Side-chain substitutions in a nanobody designed against tRNA (guanine(46)-N(7))-methyltransferase

The site on this Pseudoramibacter alactolyticus methyltransferase posed a problem of mixed chemistry. Aromatic and aliphatic side chains on its strands lay among loops rich in charged residues, so a binder had to cover nonpolar surface without stranding polar groups or bringing like charges together. All structures and binding effects described here were predicted by computation, and none is an experimental result.

Target sequence: MHIRPKPWARPELEASPIFVPRPWEEKNHWRMRFAHPERPLFGEFGCGKGQFMAQMAAAHPKTNFIAVDMIDTMLGMARRKITIAQNTERPDNVLLTAWDVERIDHIFGPGEHFDGLFINFCNPWPKRQKHKKRLTHIRQLEKYKVFLAAQAVIHFKTDDDGLFEDSLGYFAAAGFAIADIRRDLTAAPIEDYAVTEHEAMFSARSIPIKYVRAVLKK

Starting nanobody sequence: QVQLVESGGGLVQAGGSLRLSCAASGYTDDIFAMGWFRQAPGKEREGVAAMLFIGSTPLYADSVKGRFTISRDKGKNTVYLQMDSLKPEDTATYYCAATTEGLSENAKYHWGQGTQVTVSS

Modelled complex:
Amino acid sequence: MHIRPKPWARPELEASPIFVPRPWEEKNHWRMRFAHPERPLFGEFGCGKGQFMAQMAAAHPKTNFIAVDMIDTMLGMARRKITIAQNTERPDNVLLTAWDVERIDHIFGPGEHFDGLFINFCNPWPKRQKHKKRLTHIRQLEKYKVFLAAQAVIHFKTDDDGLFEDSLGYFAAAGFAIADIRRDLTAAPIEDYAVTEHEAMFSARSIPIKYVRAVLKK
Amino acid sequence: QVQLVESGGGLVQAGGSLRLSCAASGYTDDIFAMGWFRQAPGKEREGVAAMLFIGSTPLYADSVKGRFTISRDKGKNTVYLQMDSLKPEDTATYYCAATTEGLSENAKYHWGQGTQVTVSS
Repeated sequence: MHIRPKPWARPELEASPIFVPRPWEEKNHWRMRFAHPERPLFGEFGCGKGQFMAQMAAAHPKTNFIAVDMIDTMLGMARRKITIAQNTERPDNVLLTAWDVERIDHIFGPGEHFDGLFINFCNPWPKRQKHKKRLTHIRQLEKYKVFLAAQAVIHFKTDDDGLFEDSLGYFAAAGFAIADIRRDLTAAPIEDYAVTEHEAMFSARSIPIKYVRAVLKK
Repeated sequence: QVQLVESGGGLVQAGGSLRLSCAASGYTDDIFAMGWFRQAPGKEREGVAAMLFIGSTPLYADSVKGRFTISRDKGKNTVYLQMDSLKPEDTATYYCAATTEGLSENAKYHWGQGTQVTVSS
């Protein structure tokens, strides 16, 4: 999905207290950016326009979240949604940063101890030679394990059957246990779980949303 | 200041079932997870099952998968452990635990008093 650049996005991000402009400087110290570093920490890799993160962060004010996306326009919209949802320009439980998740190990390290990750509707890269670009590929999962806490949970949603089935294998090969599989979230919804813009669009077209919970077996 | 009260322990024959409950009171709005640990005499306390409150996410030890089911009553701040197909090896004191912090090894846990489960041959 292509989004047109918005000239307001980067300036609004740079002016925001929740935007981290140089995420590599925070490596191993991200928890200290929060008012309450000891709270549970979750990440959303590829947060898009921020509907999921805005809902989750508002619903869980005692949980810390870091949302990552590569595209400034996406993050600019995410920031606006988050601040509206919490009715403040200074939410104390969300940080945003612009970064390529393929290089996520450059900004997160062993000191972070993420309790979980959300990967929602990432690029399926259907051509076999590009599969290593998938955010759930074994190469990426091995990077994530460095900064995940023991028994951390990855929540993965997609509309793409091929990506989903391959990802089940990737999780197992990387040492995650499959804890829950739902091949149609409309038929078996998850309680207290935010809906993305992508999820709403696919549900309107009767496209099944596949979901898996994968638990790290450290 | 969280207080946890377990109930439902007891003596049961192998192959039988028990249902444990754990009710939380006090400052419960910050609870991230609740679950059970168990400790048999002469052994270290081990995790059995947990419910993470984000996404209503259950976690199980390998030794109990498929036999035990954890569930939550959000309105009562209560979690339940349905224990089926019980074995003598499940004999232990079962402790409810809750945390308001992450799952790191340094997280502070709140503990219940424990309830005895005894499974006879």

Residues are numbered sequentially along each chain, not by an antibody convention. In the starting model, the binder's CDR2 lay across the target's nonpolar surface: Ile54 met Phe42, His60, Thr63 and Phe118, Thr57 met Val153 and Arg213, and Leu59 met Val215. In CDR1, Phe32 rested against the target's Pro40 and Phe42, and Asp30 formed a salt bridge with its Lys62. CDR3 reached the target's Glu38 through Glu101 and the backbone of Gly102, and its Asp115 through the backbone of Leu103. Framework Lys74 paired with the target's Asp192.

Each step made substitutions in the nanobody and compared the result with the working design, the best sequence up to that point.

Step 1. Glu101→Arg and Ser104→Asp, both in CDR3, made predicted binding weaker. Glu101 had lain against the target's Glu38, whereas arginine only grazed Glu38 and Pro40 despite its complementary charge. Asp104 met the target's Ala149, replacing serine's faint contact with Asp115. The binder's Leu103 lost its hydrogen bond to Asp115, and its Asp30 fitted less closely against Lys62. These losses may explain the result, but neither substitution could be blamed individually.

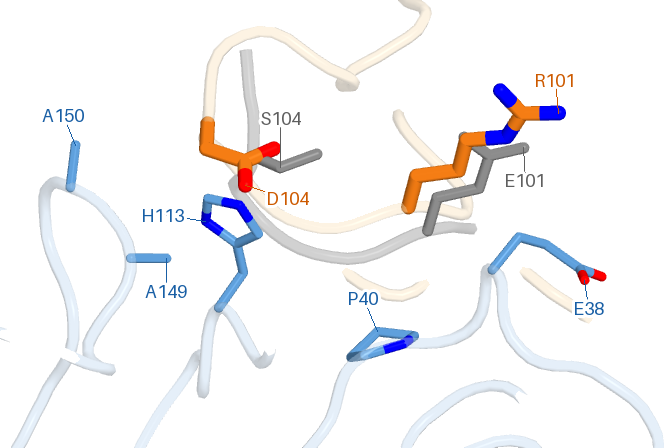
Glu101→Arg and Ser104→Asp near the target's Glu38, Pro40 and Ala149, with old side chains in gray, new ones in orange and target residues in blue. These views use one predicted model apiece and draw its polar contacts as dashes; the discussion ignores those that don't recur across predictions.

Step 2. With Thr57→Glu in CDR2 and Gly102→Asn in CDR3, predicted binding was far weaker. The complex could no longer be modelled with confidence, so there were no reliable new contacts to examine. Glutamate may have been too long and polar for threonine's place against the target's Val153 and Arg213, or asparagine may have disturbed the backbone that bonded to its Glu38.

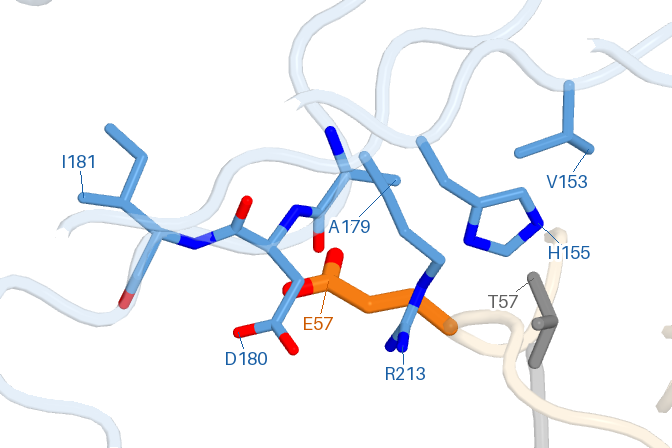
Thr57→Glu near the target's Val153, His155 and Arg213, with the variant superposed on the earlier pose.

Step 3. Leu52→Trp in CDR2 and Thr100→Ile in CDR3 gave much weaker predicted binding, and the nanobody's placement became uncertain. Both original residues had been marginal contacts, Leu52 with the target's Val153 and Thr100 with its Arg39 and Pro40. Larger side chains might have crowded the interface or reshaped the loops, but the contacts offered no firm explanation.

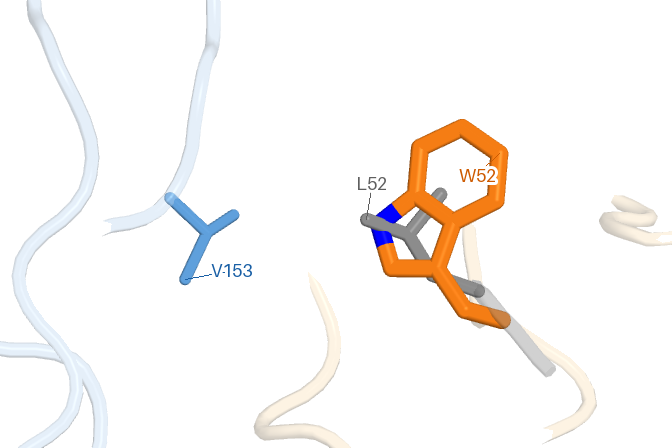
Leu52→Trp beside the target's Val153, with the variant overlaid on the earlier pose.

Step 4. Thr100→Tyr alone, in CDR3, left predicted binding weaker. Threonine had brushed the target's Arg39 and Pro40, and the much larger tyrosine brushed only Pro40, apparently finding no surface for its ring. A hydrogen bond appeared between the binder's Gly55 backbone and the target's Arg213 without offsetting the decline.

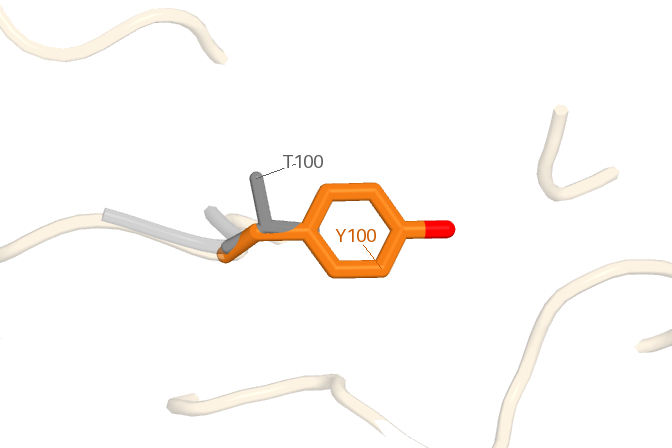
Thr100→Tyr, with no target residue near enough to be drawn.

Step 5. Predicted binding was weaker after Ile54→Leu in CDR2. Leucine kept the target's Phe42, His60 and Phe118, gave up Thr63 and reached Met56 and Phe65, while the bond from the binder's Gly55 to Arg213 appeared again. The contacts alone did not account for the loss. Isoleucine branches closer to the backbone than leucine and may have fitted the pocket or held the loop better.

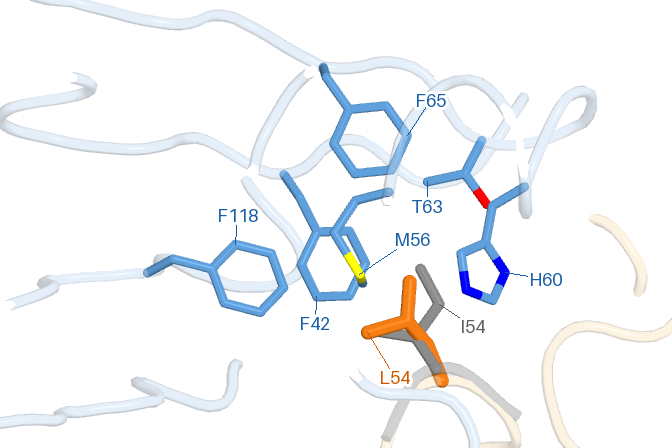
Ile54→Leu among the target's Phe42, Met56, His60, Thr63, Phe65 and Phe118.

Step 6. Leu103→Ile in CDR3 left predicted binding essentially unchanged. The backbone hydrogen bond to the target's Asp115 gave way to glancing contacts with Asp115 and Gln151, and the binder's Pro58 settled against Arg213. Either the changes balanced or the bond mattered little. The substitution was not retained.

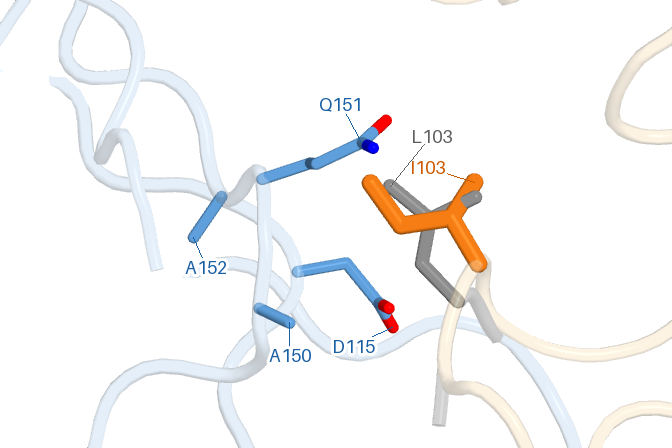
Leu103→Ile near the target's Asp115, Ala150 and Gln151.

Step 7. Leu103→Glu, at the same position, made predicted binding far weaker. No dependable arrangement of the complex emerged. Leucine had been bonded through its backbone to the target's Asp115, so glutamate would have brought one carboxylate close to another. Charge repulsion was a plausible cause, given that neutral isoleucine had been tolerated.

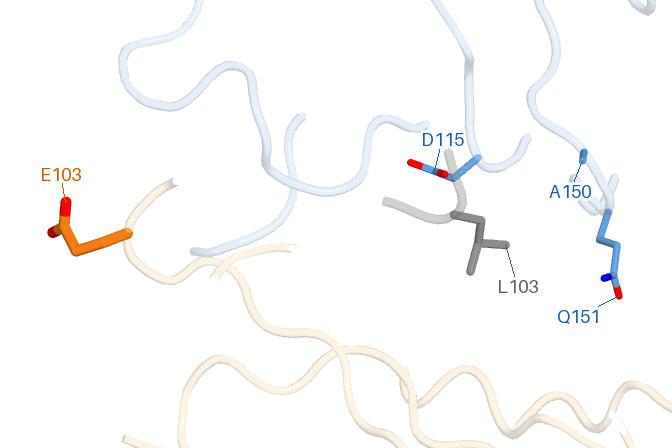
Leu103→Glu near the target's Asp115, Ala150 and Gln151, with the variant placed on the earlier pose.

Step 8. Gly55→Leu in CDR2 made predicted binding far stronger. Glycine had only skimmed the target's loop from Ile190 to Tyr193 and its Arg213. Leucine nestled against the target's Met56, Phe118, His155 and Tyr193, probably filling a largely hydrophobic hollow that glycine had left empty. Burying such surface shields it from water and adds close van der Waals contact. This variant became the working design, and in it the neighboring Ile54 lay against the target's Phe42, Met56, His60, Phe65 and Phe118.

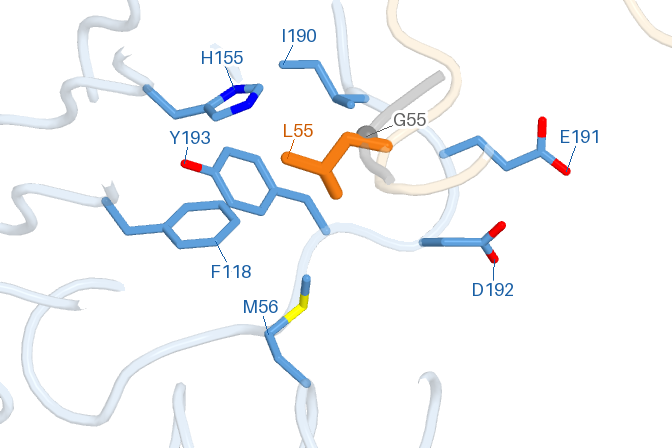
Gly55→Leu with the target's Met56, Phe118, His155 and Tyr193.

Step 9. Combining Ile54→Leu in CDR2 with Glu101→Phe in CDR3 resulted in weaker predicted binding. Leu54 lost isoleucine's contact with the target's Phe65. Phe101 lay against the target's Glu38 as glutamate had, but the backbone hydrogen bond between the binder's Gly102 and Glu38 disappeared. The result agreed with the preference for isoleucine in step 5, although phenylalanine may have contributed.

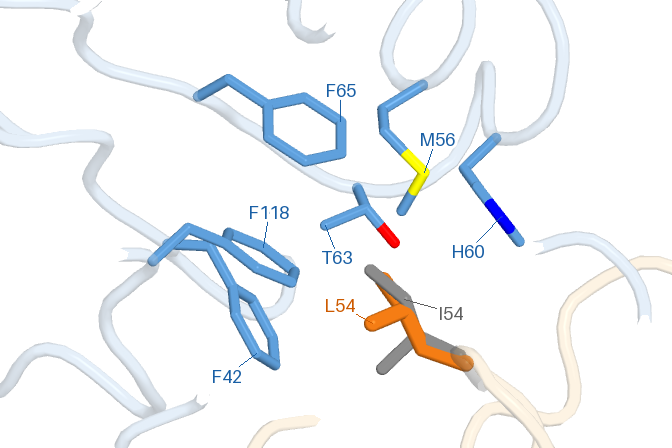
Ile54→Leu in relation to the target's Phe42, Met56, His60, Phe65 and Phe118.

Step 10. Leu59→His in CDR2 together with Gly102→Ala in CDR3 weakened predicted binding. His59 still met the target's Val215 and Ala102 kept the backbone bond to its Glu38, so the contacts did not explain the change. A polar imidazole may have been a poorer partner for valine, or alanine may have strained a backbone conformation that suited glycine.

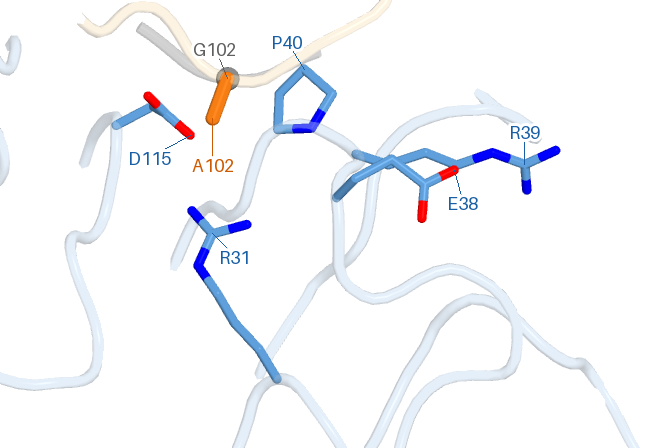
Gly102→Ala near the target's Glu38, Arg39, Pro40 and Asp115.

Step 11. Predicted binding became much weaker with Pro58→Tyr in CDR2 and Leu103→His in CDR3. Tyr58, like proline, only grazed the target's Arg213, and it also brushed Ala179. His103 preserved the backbone bond to Asp115. The backbones of the binder's Leu55 and Ser56 gained hydrogen bonds to Arg213, while its Lys74 lost the salt bridge with Asp192. Removing proline's rigid ring may have let CDR2 shift, but the two substitutions were not separated.

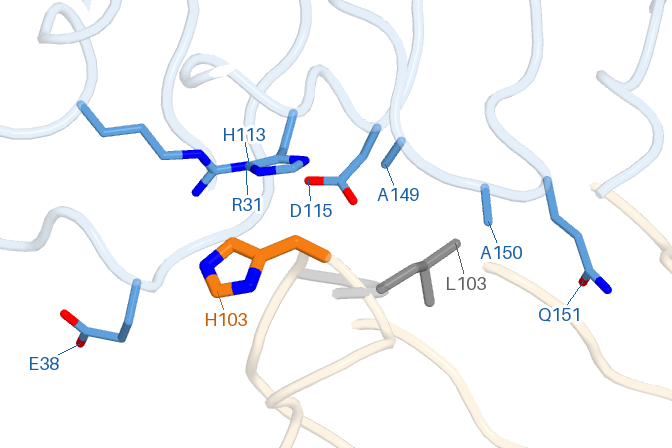
Leu103→His near the target's His113, Asp115 and Gln151.

Step 12. Leu55→Ser in CDR2 gave weaker predicted binding. Leucine's contacts with the target's Met56, Phe118, His155 and Tyr193 were replaced by a backbone hydrogen bond to Arg213. The binder's Ser56 also bonded to Asp192, and its Thr57 reached His155. These gains apparently could not compensate for vacating the hollow, which a small polar side chain is ill suited to fill.

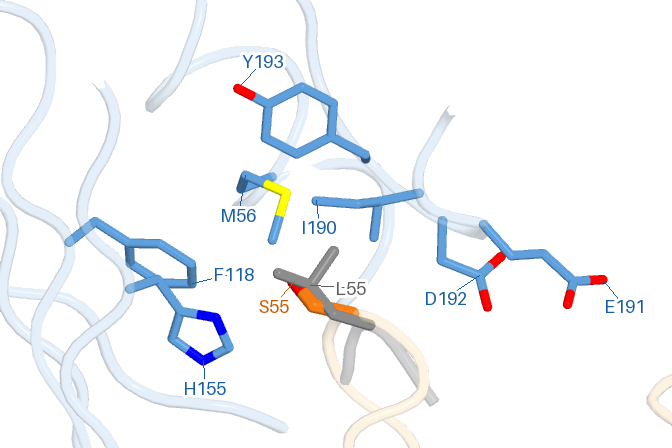
Leu55→Ser with the target's Met56, Phe118, His155 and Tyr193.

Step 13. Asp30→Ser in CDR1 and Leu55→Val in CDR2 produced about the same predicted binding. Ser30 lost the salt bridge and stayed only in faint contact with the target's Lys62. The shorter Val55 no longer reached Met56, but kept Phe118, His155 and Tyr193 and formed a backbone bond with Asp192. The binder's Ser56 gained contact with Glu191 and a hydrogen bond to Asp192, while its Gly102 lost the bond to Glu38. Valine thus seemed a workable filler and the salt bridge dispensable, although opposing effects may have cancelled. The working design kept Asp30 and Leu55.

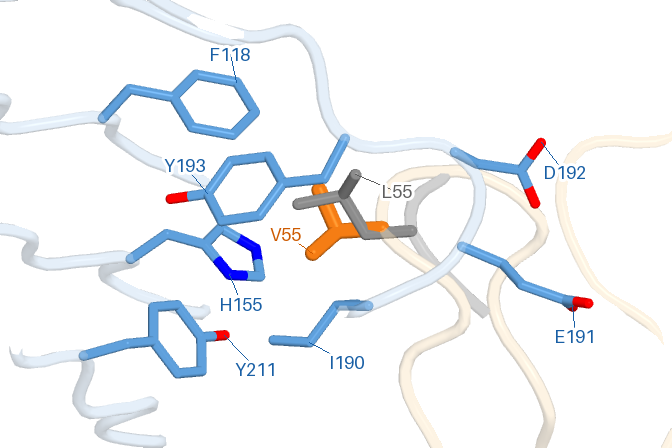
Leu55→Val near the target's Phe118, His155, Asp192 and Tyr193.

Step 14. Ser56→Asn in CDR2 and Leu103→Gly in CDR3 yielded stronger predicted binding. Serine had made no persistent contact, whereas asparagine lightly touched the target's Glu191 and Arg213. Gly103 kept the backbone bond to Asp115 and added one to the target's His113, perhaps because glycine let the loop approach more freely. The gain could not be assigned to either substitution, and both entered the working design.

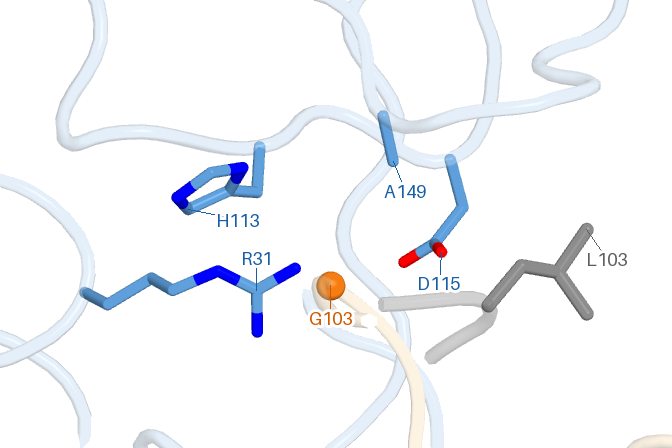
Leu103→Gly near the target's His113 and Asp115, with the previous binder superposed on the new pose.

Step 15. After Leu55→Phe in CDR2, predicted binding was weaker. Phenylalanine kept all of leucine's partners, added the target's Ile190 and Asp192, and bonded through its backbone to Arg213. However, the binder's Ile54 lost contact with Phe65. The ring may have been too large for the hollow, displacing its neighbor even as it touched more of the target.

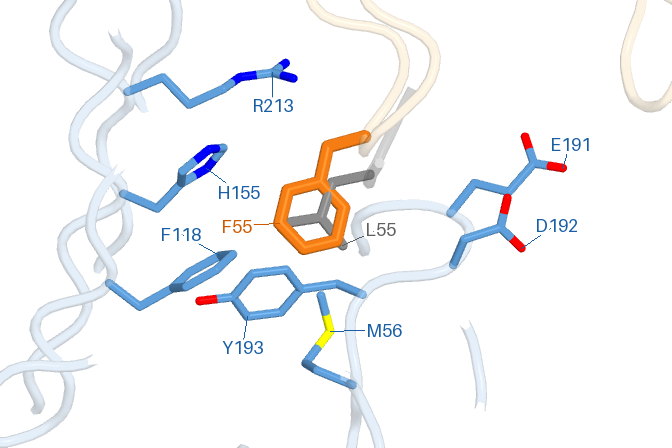
Leu55→Phe among the target's Met56, Phe118, His155, Tyr193 and Arg213.

Step 16. The reversion Asn56→Ser in CDR2, paired with Ala107→Ser in CDR3, weakened predicted binding. Ser56 brushed the target's Glu191 and Asp192 instead of Glu191 and Arg213, and position 107 had no lasting contact in either form. Such small differences explained little. The result was consistent with a benefit from Asn56, but Ser107 could have altered the CDR3 conformation.

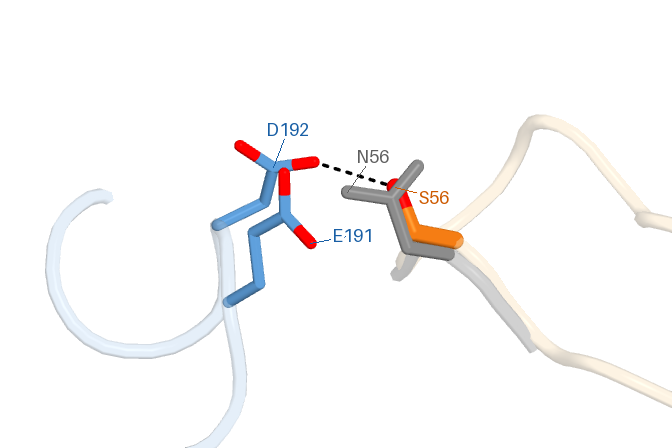
Asn56→Ser beside the target's Glu191 and Asp192.

Step 17. Two reversions in CDR2, Leu55→Gly and Asn56→Ser, made predicted binding far weaker. Gly55 gave up the target's Met56, Phe118, His155 and Tyr193 for a backbone bond to Arg213, while Ser56 grazed Glu191 and Arg213 as asparagine had. The binder's Ile54 also lost Phe65, and its Gly103 lost the bond to His113. In view of steps 8 and 12, the emptied hollow was probably the main cause.

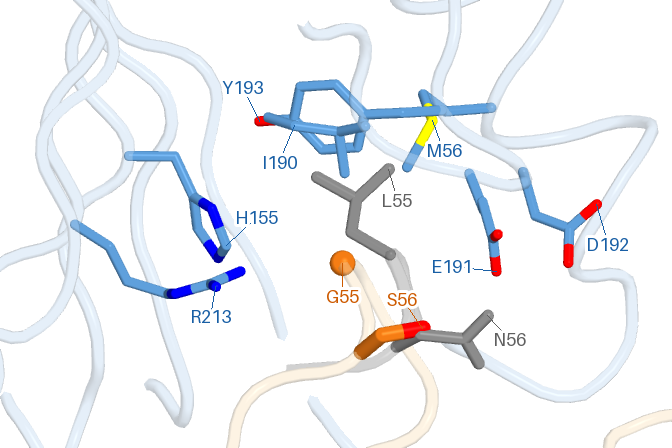
Leu55→Gly and Asn56→Ser near the target's Met56, His155, Glu191, Tyr193 and Arg213.

Step 18. Predicted binding was stronger with Phe32→Thr in CDR1 and Gly103→Trp in CDR3. Thr32 stayed against the target's Pro40 and exchanged Phe42 for Lys62. Trp103 lost glycine's bonds to His113 and Asp115, making only light contact with Asp115, Ala150 and Gln151. The binder's Pro58 came to rest against Arg213, and its Gly102 lost the bond to Glu38. The contacts did not readily explain the gain, and neither substitution was tested alone. Both were retained.

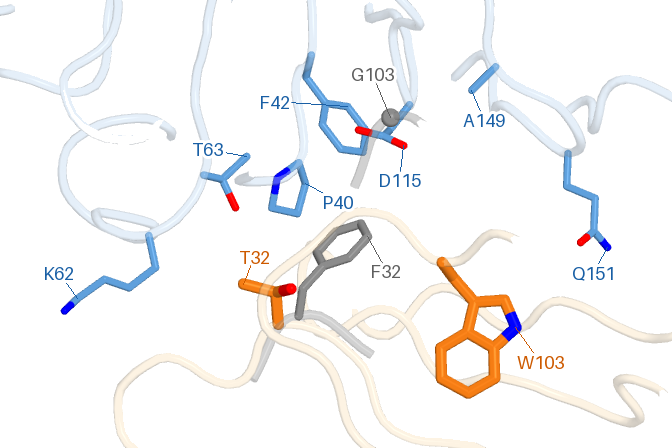
Phe32→Thr and Gly103→Trp with the target's Pro40, Phe42, Lys62, Asp115 and Gln151.

The step 18 variant was the best overall, with a confidently modelled interface and far stronger predicted binding than the starting nanobody. It differed from the start by Phe32→Thr, Gly55→Leu, Ser56→Asn and Leu103→Trp, and its Lys74 paired with the target's Glu191 rather than Asp192.

Final nanobody sequence: QVQLVESGGGLVQAGGSLRLSCAASGYTDDITAMGWFRQAPGKEREGVAAMLFILNTPLYADSVKGRFTISRDKGKNTVYLQMDSLKPEDTATYYCAATTEGWSENAKYHWGQGTQVTVSS

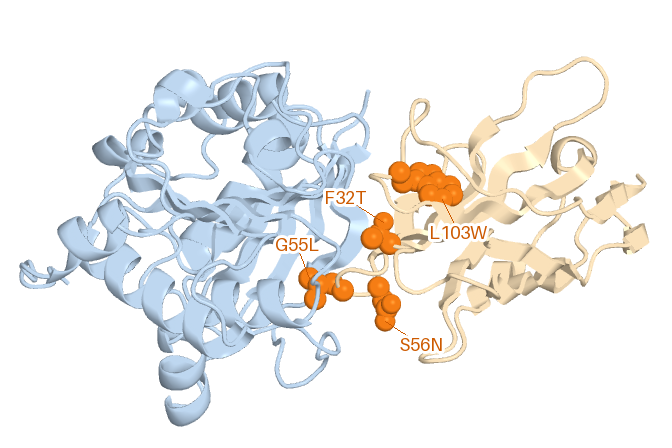
The final complex, with the target in pale blue, the binder in pale orange and side chains that differ from the start as orange spheres.

For this target, the predictions favored an interface carried by aliphatic side chains in CDR2. The clearest preference was for a medium-sized one at binder position 55, against the target's Met56, Phe118, His155 and Tyr193. Leucine served well and valine appeared tolerable, whereas glycine and serine seemed too small and phenylalanine too large. At binder position 54, isoleucine was preferred to leucine in the pocket lined by the target's Phe42, His60 and Phe118. The binder's Thr57, Pro58 and Leu59 covered the target's Val153, Arg213 and Val215 and were best left in place, although each was replaced only alongside another substitution.

At the polar edge, the predictions favored Thr32, Asn56 and Trp103 in the binder, again on the evidence of paired substitutions. Position 103 accepted uncharged side chains of very different sizes, but glutamate there, near the target's Asp115, was strongly disfavored. Variants that enlarged the binder's Thr100 or replaced its Glu101 or Gly102 all fared worse. Backbone hydrogen bonds were a poor guide, since those to the target's Arg213 recurred in variants with weaker predicted binding and the final design lacked those to Glu38 and Asp115. The predictions favored keeping the nonpolar hollow filled with side chains of the right size over trading that fit for additional polar contacts.